Biochemist: Which surface of the target are we covering? The target is a DUF4265 domain-containing protein from Micromonosporaceae: MHYVHVEAVRWIDEDWPGWVEVHLNEADGTVVSLIDKVPVFDDADRLAPGVEFPVGLEFPCDVLEWARDQVGNRLAVIRLHFSVEDENGRTIFTVGASTLTSRP

The starting nanobody, numbered sequentially along its chain, is: QVQLVESGGGSVQAGGSLRLSCAASGYTLSVTSMGWFRQAPGKEREGVAALSLSDGDTYYADSVKGRFTVSLDNAKNTVYLQMNSLKPEDTALYYCAARIFSGRRIGQLEITKYWGQGTQVTVSA

Here is the predicted structure of the unmutated complex.
């Protein structure tokens, strides 16, 4: 299972179950905003009231393709799990391979 | 601009059931989440059950899982809380809440919350 590093950056609503804005950085420097309920992003209970932002999170994804940029940096084309979308309905992003981890 | 009216509270014996209703009126098309909170005397308000209207997902506090069910009747703009196997610890004032998220541009998203006046639930031993 692959995970992409993302950061929760602010509360949209702290009242239970909570809603947060999460940022994903694309390889080209684009910052993608994802907004959803806390349980979608945080199964490790890292987002509690009063937490200081940013909060690093690992979000599950599928790697669709491995690639390299023009200078040889490794990239991955990923699809986010749970149908999480950006403001334009995108679920597929290109990230630096260094932002990914694998778990059993 | 959204009004929430709870009903269905009352007194029951432990082991009994109640069904709470929360009727939403006014400008309801923008509501993205509805839920139930409760507050017992001397305790903090806590979330009980929530329903996301965008995806249909439901969430429950651990203390009520398996006993309470939240549901929605879209035709009536009414959310329900079916409470079974009630315990004295469930005694509280129960509030309905609705969330409206406005602004489609990231970084400009705003929330407005509406609360009902509450309906009392009392469970006797």
């Amino acid at each position: 299972m692959h995970y992409v590093h993302v950061e929760a950056v602010r509360w949209i609503d702290e009242d239970w179950p909570g809603w947060v804005e999460v940022h994903l950085n694309e390889a080209d420097g684009t910052v993608v905003s994802l907004i959803d309920k806390v349980p979608v992003f945080d199964d490790a209970d890292r987002l509690a009231p009063g937490v200081e932002f940013p909060v690093g999170l690992e979000f599950p994804c599928d790697v669709l393709e491995w690639a390299r940029d023009q200078v040889g940096n490794r990239l991955a084309v990923i699809r986010l799990h749970f149908s999480v979308e950006d403001e334009n309905g995108r679920t597929i992003f290109t990230v630096g391979a260094s932002t990914l981890t694998s778990r059993p | 601009q959204v009004q929430l009216v709870e009903s269905g509270g009352g007194s029951v014996q432990a082991g009994g059931s109640l069904r709470l209703s929360c009727a939403a009126s006014g400008y309801t098309l923008s509501v993205t989440s509805m839920g139930w909170f409760r507050q017992a005397p001397g305790k903090e308000r806590e979330g009980v059950a929530a329903l996301s209207l965008s995806d249909g997902d439901t969430y429950y506090a651990d203390s009520v899982k398996g006993r309470f069910t939240v549901s929605l009747d879209n035709a009536k703009n009414t959310v329900y809380l079916q409470m079974n196997s009630l315990k004295p610890e469930d005694t509280a004032l129960y509030y309905c809440a609705a969330r409206i998220f406005s602004g489609r541009r990231i970084g400009q998203l705003e929330i407005t919350k509406y609360w009902g006046q509450g309906t009392q639930v009392t469970v006797s031993a």

Structural biologist: The surface runs over target strands bearing Arg10, Ile12, Asp13, Trp19 and Ser33 to Lys37, loops bearing Asp15, Trp16, Pro17, Asp86 and Glu87, and helical Pro39 and Val40. The starting nanobody has no reliable pose. Every structure and outcome here is computed, and none has been measured.

Biochemist: What does the first round, F101I with R105S in the nanobody's CDR3, do?

Structural biologist: Without a settled pose, neither old residue has known partners. Predicted affinity falls, and the variant is also unplaced, so contacts offer no explanation.

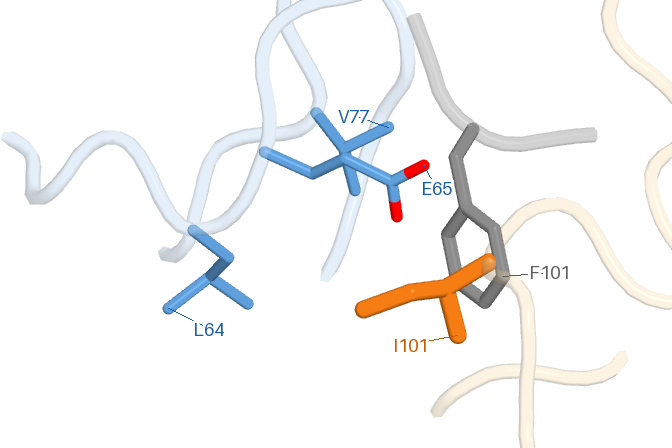
F101I near target Leu64, Glu65 and Val77, old binder overlaid on the new pose, with the old side chain gray, the new orange and target residues blue. Here and below, any dashes link polar atoms that lie close in one sampled model; the text goes by what most predictions agree on, which may be fewer bonds.

Biochemist: And T32R, in CDR1?

Structural biologist: Thr32 has no assignable contacts. The variant is a poorer predicted binder, and the long, charged arginine brings no dependable pose.

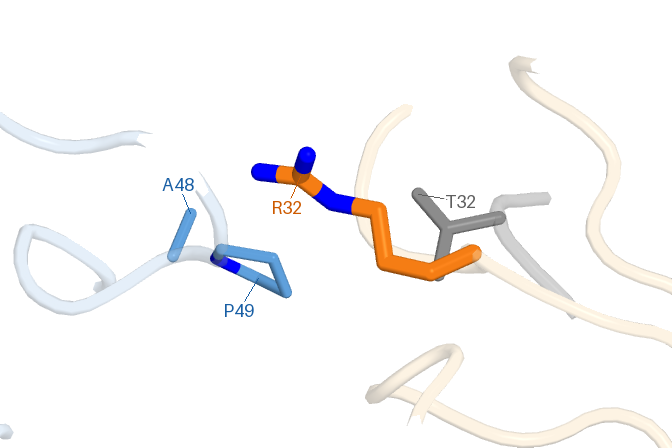
T32R near target Ala48 and Pro49, old binder overlaid on the new pose.

Biochemist: Next come Y59D in CDR2 and R104Y, G107E and I111L in CDR3.

Structural biologist: Their original partners are unknown. The modelled interaction gets weaker and placement stays uncertain. The set adds negative charge, but no single substitution can be blamed.

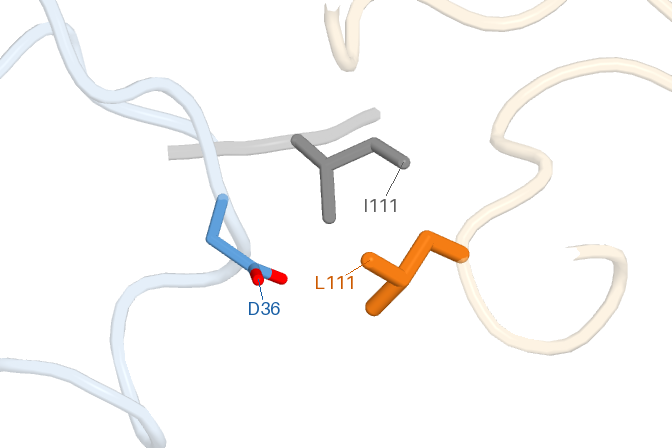
I111L near target Asp36, old binder overlaid on the new pose.

Biochemist: What about K113H, in CDR3?

Structural biologist: Lys113 cannot yet be placed against the target. The substitution is predicted to be damaging. Histidine is shorter and mostly neutral, so lost charge may matter, though no trustworthy pose shows it.

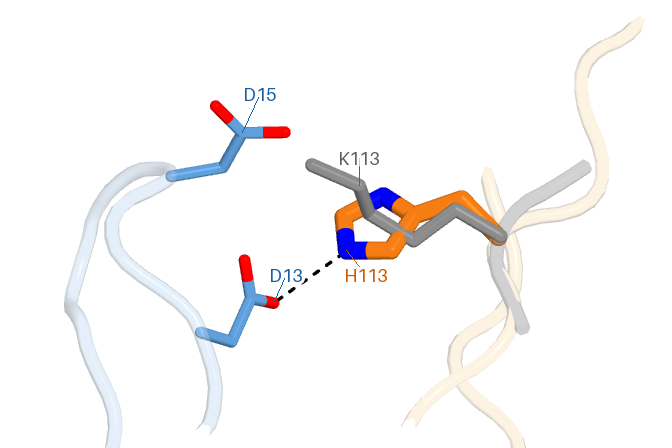
K113H with target Asp13 and Asp15.

Biochemist: Suppose the nanobody gains just a hydroxyl, with F101Y?

Structural biologist: Phe101 still has no defined neighbours. Predicted affinity falls, and the pose remains too doubtful to say why.

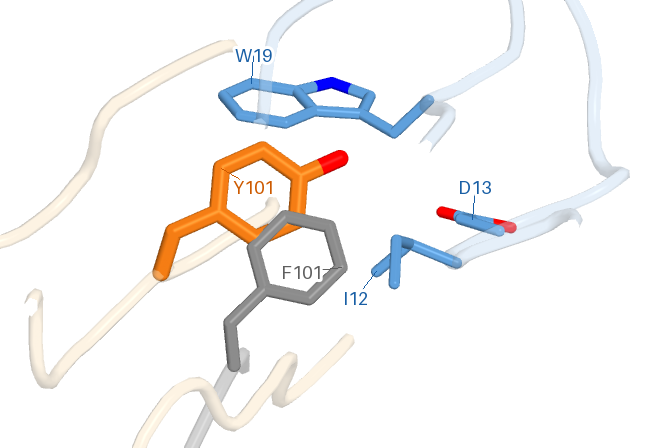
F101Y with target Ile12, Asp13 and Trp19.

Biochemist: How does D55G, in CDR2, fare?

Structural biologist: Asp55 has no established partner. This is a poorer predicted binder, again without a firm pose. Glycine removes a charge and loosens the backbone, but I can't tie either to the result.

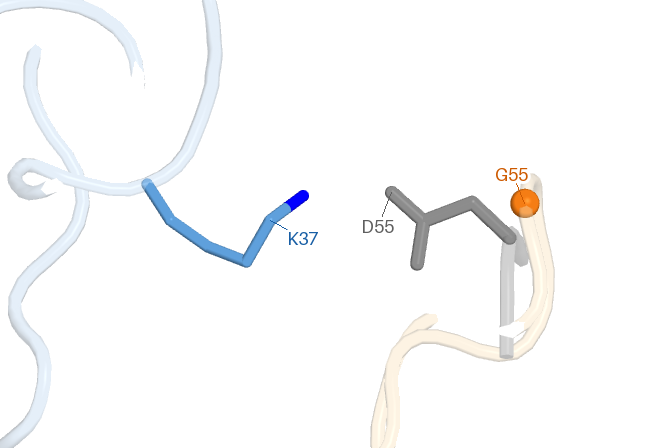
D55G with target Lys37.

Biochemist: And I111N?

Structural biologist: What Ile111 touches is unresolved. The modelled interaction weakens, with no clearer placement. Asparagine is similar in size but polar, so the position may prefer a hydrophobic side chain.

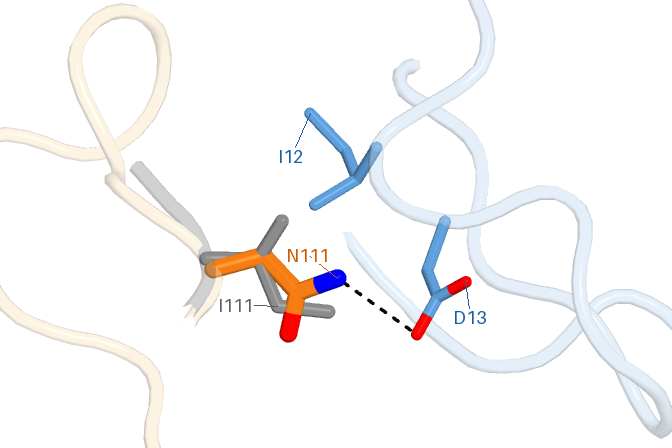
I111N with target Ile12 and Asp13.

Biochemist: What happens with S52N and Y59R together in CDR2?

Structural biologist: Neither Ser52 nor Tyr59 has contacts I can trust. The pair is predicted to be damaging and leaves the docking undefined. The starting design remains the parent sequence.

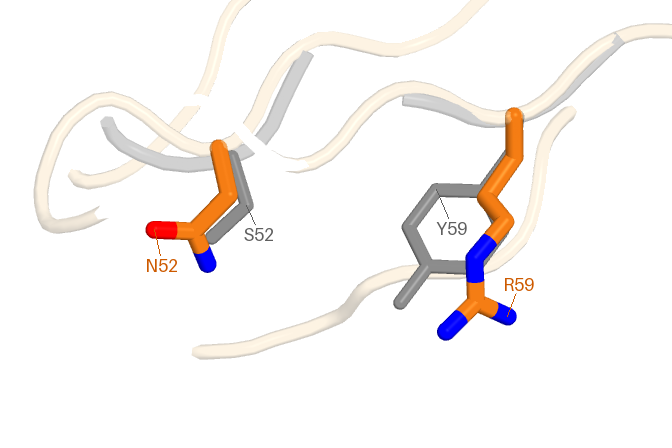
Y59R and S52N, old binder overlaid on the new pose, with no target residue close enough to draw.

Biochemist: Then S33L, in CDR1?

Structural biologist: Ser33 likewise lacks known contacts. Predicted affinity rises, and a credible pose appears, with Leu33 resting against target Trp19. Replacing a small polar group with a hydrophobic one probably gives the nanobody an anchor on that ring. This becomes the parent sequence.

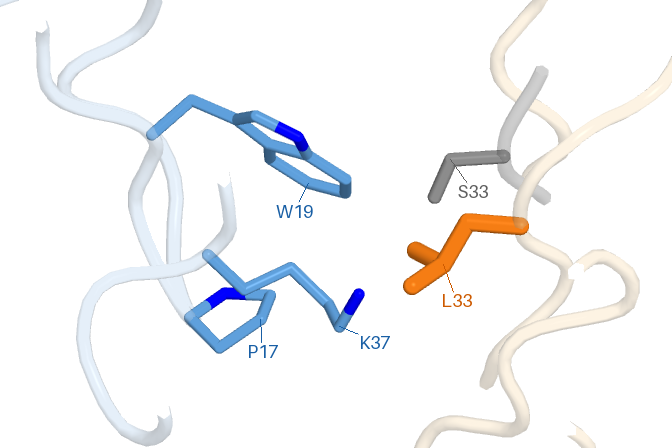
S33L with target Pro17, Trp19 and Lys37.

Biochemist: On that background, what do I106M and K113I do in CDR3?

Structural biologist: Ile106 lies against target Glu87, and Lys113 forms salt bridges with target Asp13 and Asp15. The modelled interaction gets weaker, and the pose becomes unreliable. Isoleucine cannot pair with those acids, a plausible cause, though the methionine may contribute.

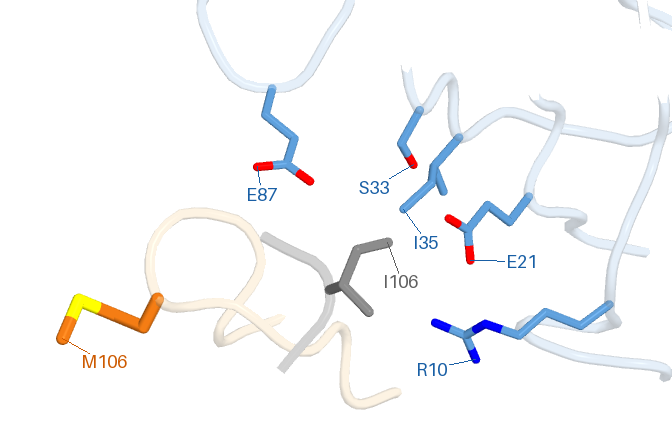
I106M with target Arg10, Ile35 and Glu87, variant overlaid on the earlier pose.

Biochemist: How about F101L with L109R, also in CDR3?

Structural biologist: Phe101 contacts target Trp19, and Leu109 contacts target Ile12 and Ile35. The variant is a better predicted binder and is carried forward. Leu101 moves onto Ile35, which Arg109 also touches while its backbone hydrogen-bonds to target Arg10. The nanobody's Thr32 and Ile111 now reach Trp19, and Leu33 reaches target Pro17. The loops seem to settle more closely, but I can't divide the credit.

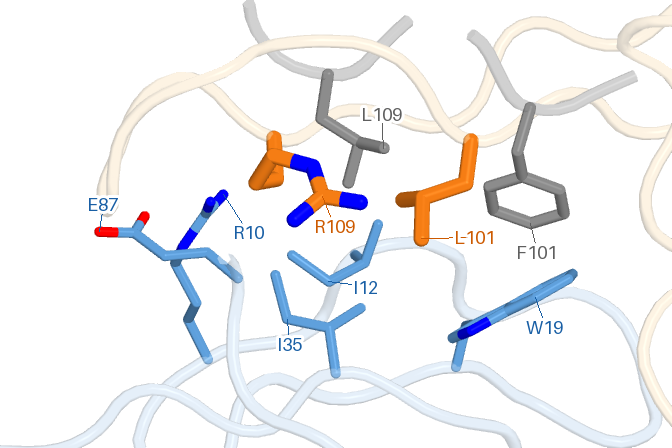
L109R and F101L with target Arg10, Ile12, Trp19 and Ile35.

Biochemist: What of two conservative substitutions, Y59F and I111V?

Structural biologist: Tyr59 sits against target Trp16, Lys37 and Pro39, and Ile111 against target Ile12, Asp13 and Trp19. Predicted affinity falls sharply. Phe59 keeps those neighbours and adds target Pro17, which Leu33 loses, while the shorter Val111 no longer reaches Trp19. Thinner hydrophobic packing could be responsible, as could the missing tyrosine hydroxyl.

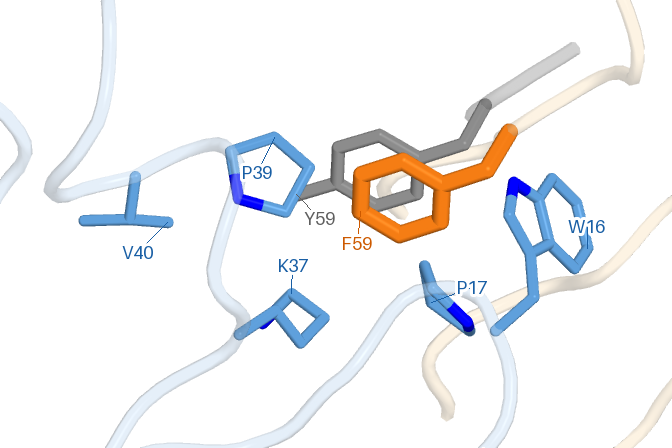
Y59F with target Trp16, Pro17, Lys37 and Pro39.

Biochemist: And R109T combined with K113H?

Structural biologist: Arg109 has its backbone bond to target Arg10 and touches target Ile35; Lys113 pairs with target Asp13 and Asp15. The combination is predicted to be damaging. Thr109 touches target Ile12 and Ile35 but lacks that bond, and Leu101 shifts from Ile35 to target Trp19. His113 hydrogen-bonds to Asp13 and touches Asp15 without either salt bridge. Since K113H also did worse alone, I suspect the charge matters.

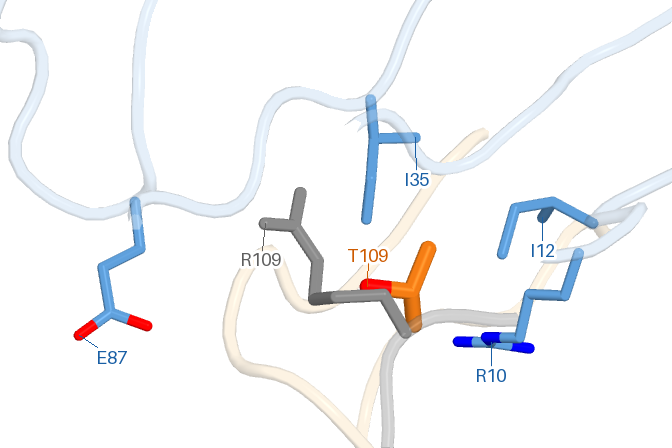
R109T with target Arg10, Ile12, Ile35 and Glu87.

Biochemist: What follows from Y59E with G107R?

Structural biologist: Tyr59 covers target Trp16, Lys37 and Pro39, whereas Gly107 only grazes target Arg10 and Glu21. This is a much poorer predicted binder, with no dependable pose. Glutamate may be a poor stand-in for a ring on that largely nonpolar patch, and arginine may crowd or repel Arg10.

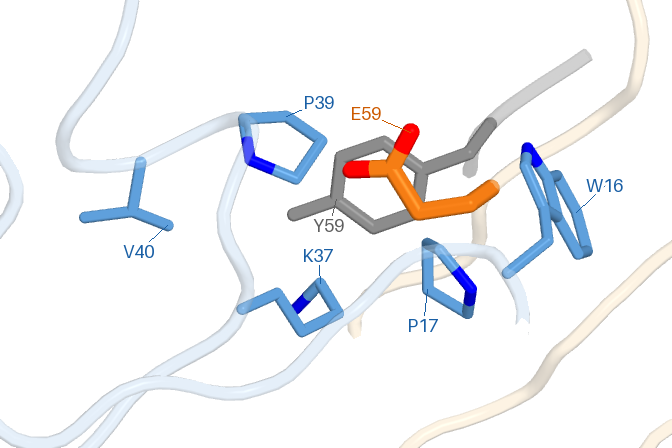
Y59E with target Trp16, Pro17, Lys37 and Pro39.

Biochemist: How does T32R behave in the current parent sequence?

Structural biologist: Thr32 now leans on target Trp19. The substitution is predicted to be tolerated, with essentially no change, and is not kept. Arg32 preserves that contact but forms no salt bridge. Small gains elsewhere, including Ile106 touching target His23 and Val31, bring no net benefit.

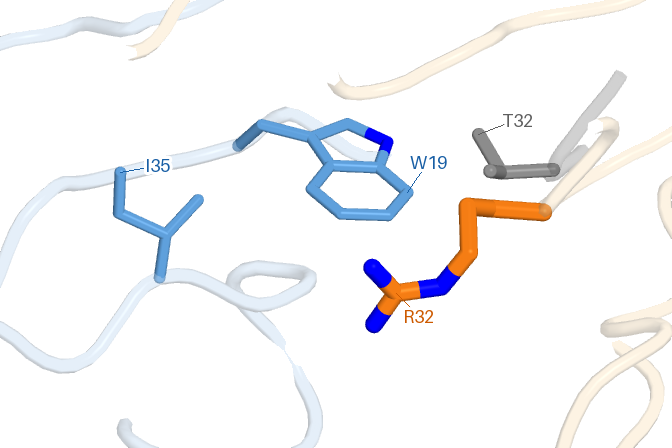
T32R with target Trp19 and Ile35.

Biochemist: And G103R, in CDR3?

Structural biologist: Gly103 makes no persistent contact. The modelled interaction gets stronger, giving a new parent sequence. Arg103 has no steady partner either, although the nanobody's Gln108 now meets target Arg10. Replacing glycine might stiffen the loop, or the charge might suit nearby acids; the contacts don't settle it.

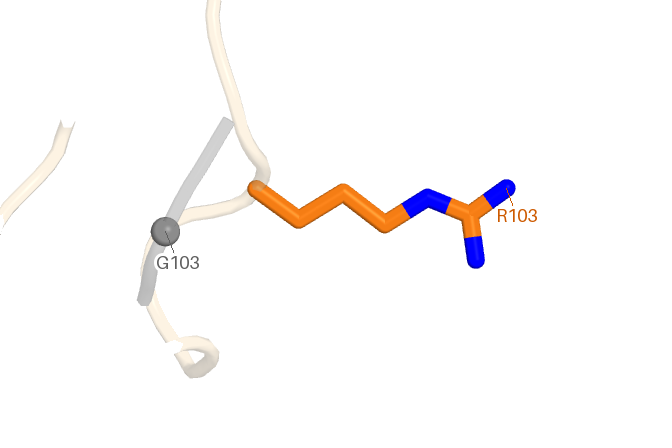
G103R, with no target residue close enough to draw.

Biochemist: What about D55T with I100E in CDR3?

Structural biologist: Asp55 forms a salt bridge with target Lys37 but sits near the like-charged target Asp36. Ile100 has no lasting contact. Predicted affinity falls. Thr55 touches target Phe82, and Glu100 finds no partner. Despite some new contacts, Gln108 leaves target Arg10 and framework Phe37 leaves target Asp15. The cost may come from an unreplaced salt bridge or from the glutamate.

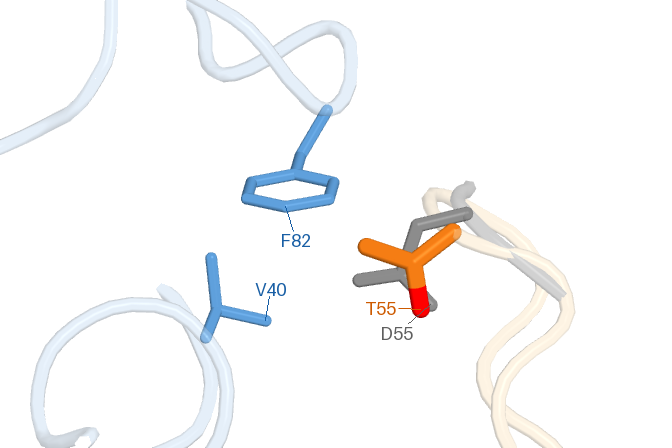
D55T with target Val40 and Phe82, old binder overlaid on the new pose.

Biochemist: And T32R, S52D, D55T and R104T together?

Structural biologist: Thr32 touches target Trp19, Ser52 touches target Lys37, and Asp55 pairs with that lysine. Arg104 lies on target Glu87 and hydrogen-bonds to the backbone there and at target Asp86. The set is predicted to be advantageous and is kept. Asp52 takes over the Lys37 salt bridge, while Arg32 stays on Trp19 and pairs with target Asp36, though each also sits near a like charge. Thr55 and Thr104 make no steady contact, but Arg103 now pairs with Glu87. The charges seem to complement one another, which could explain why T32R and D55T brought no gain earlier, but no substitution is isolated here.

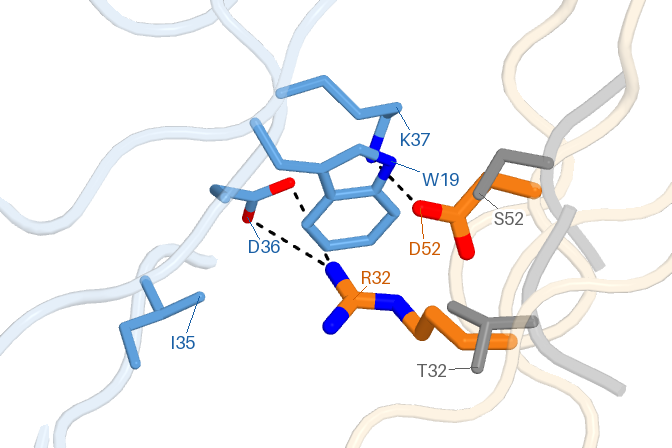
T32R and S52D with target Trp19, Ile35, Asp36 and Lys37.

Biochemist: Which design is best overall?

Structural biologist: That one, carrying T32R, S33L, S52D, D55T, F101L, G103R, R104T and L109R. It is a far better predicted binder than the start, with a confidently modelled interface: QVQLVESGGGSVQAGGSLRLSCAASGYTLSVRLMGWFRQAPGKEREGVAALDLSTGDTYYADSVKGRFTVSLDNAKNTVYLQMNSLKPEDTALYYCAARILSRTRIGQREITKYWGQGTQVTVSA

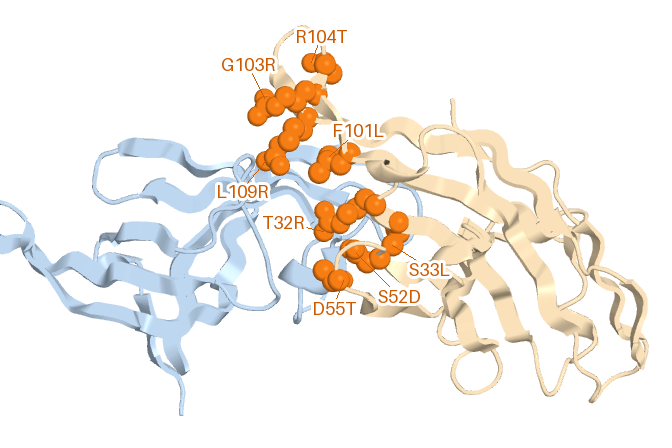
The final complex, target pale blue and binder pale orange, with side chains that differ from the start as orange spheres.

Biochemist: So what does this target want from a binder?

Structural biologist: The predictions favor a hydrophobic centre ringed by matched charges. The nanobody's Leu33 and Ile111 cover target Trp19, and Leu101 and Arg109 cover target Ile35. Its Tyr59, Phe37 and Ala50 surround target Trp16.

Around these, the models favor positive side chains facing the target's acids: Lys113 for Asp13 and Asp15, Arg99 for Asp13, Arg32 for Asp36 and Arg103 for Glu87. The nanobody's Asp52 and Glu110 answer target Lys37 and Arg10, although positions 99 and 110 were never varied.

The predictions argue against removing the charge at nanobody position 113, making 111 polar or shorter, or replacing Tyr59, though much of that evidence comes from combined substitutions. They also suggest judging charges near target Asp36 and Lys37 as a group, since a substitution that is no help alone can belong to a better combination.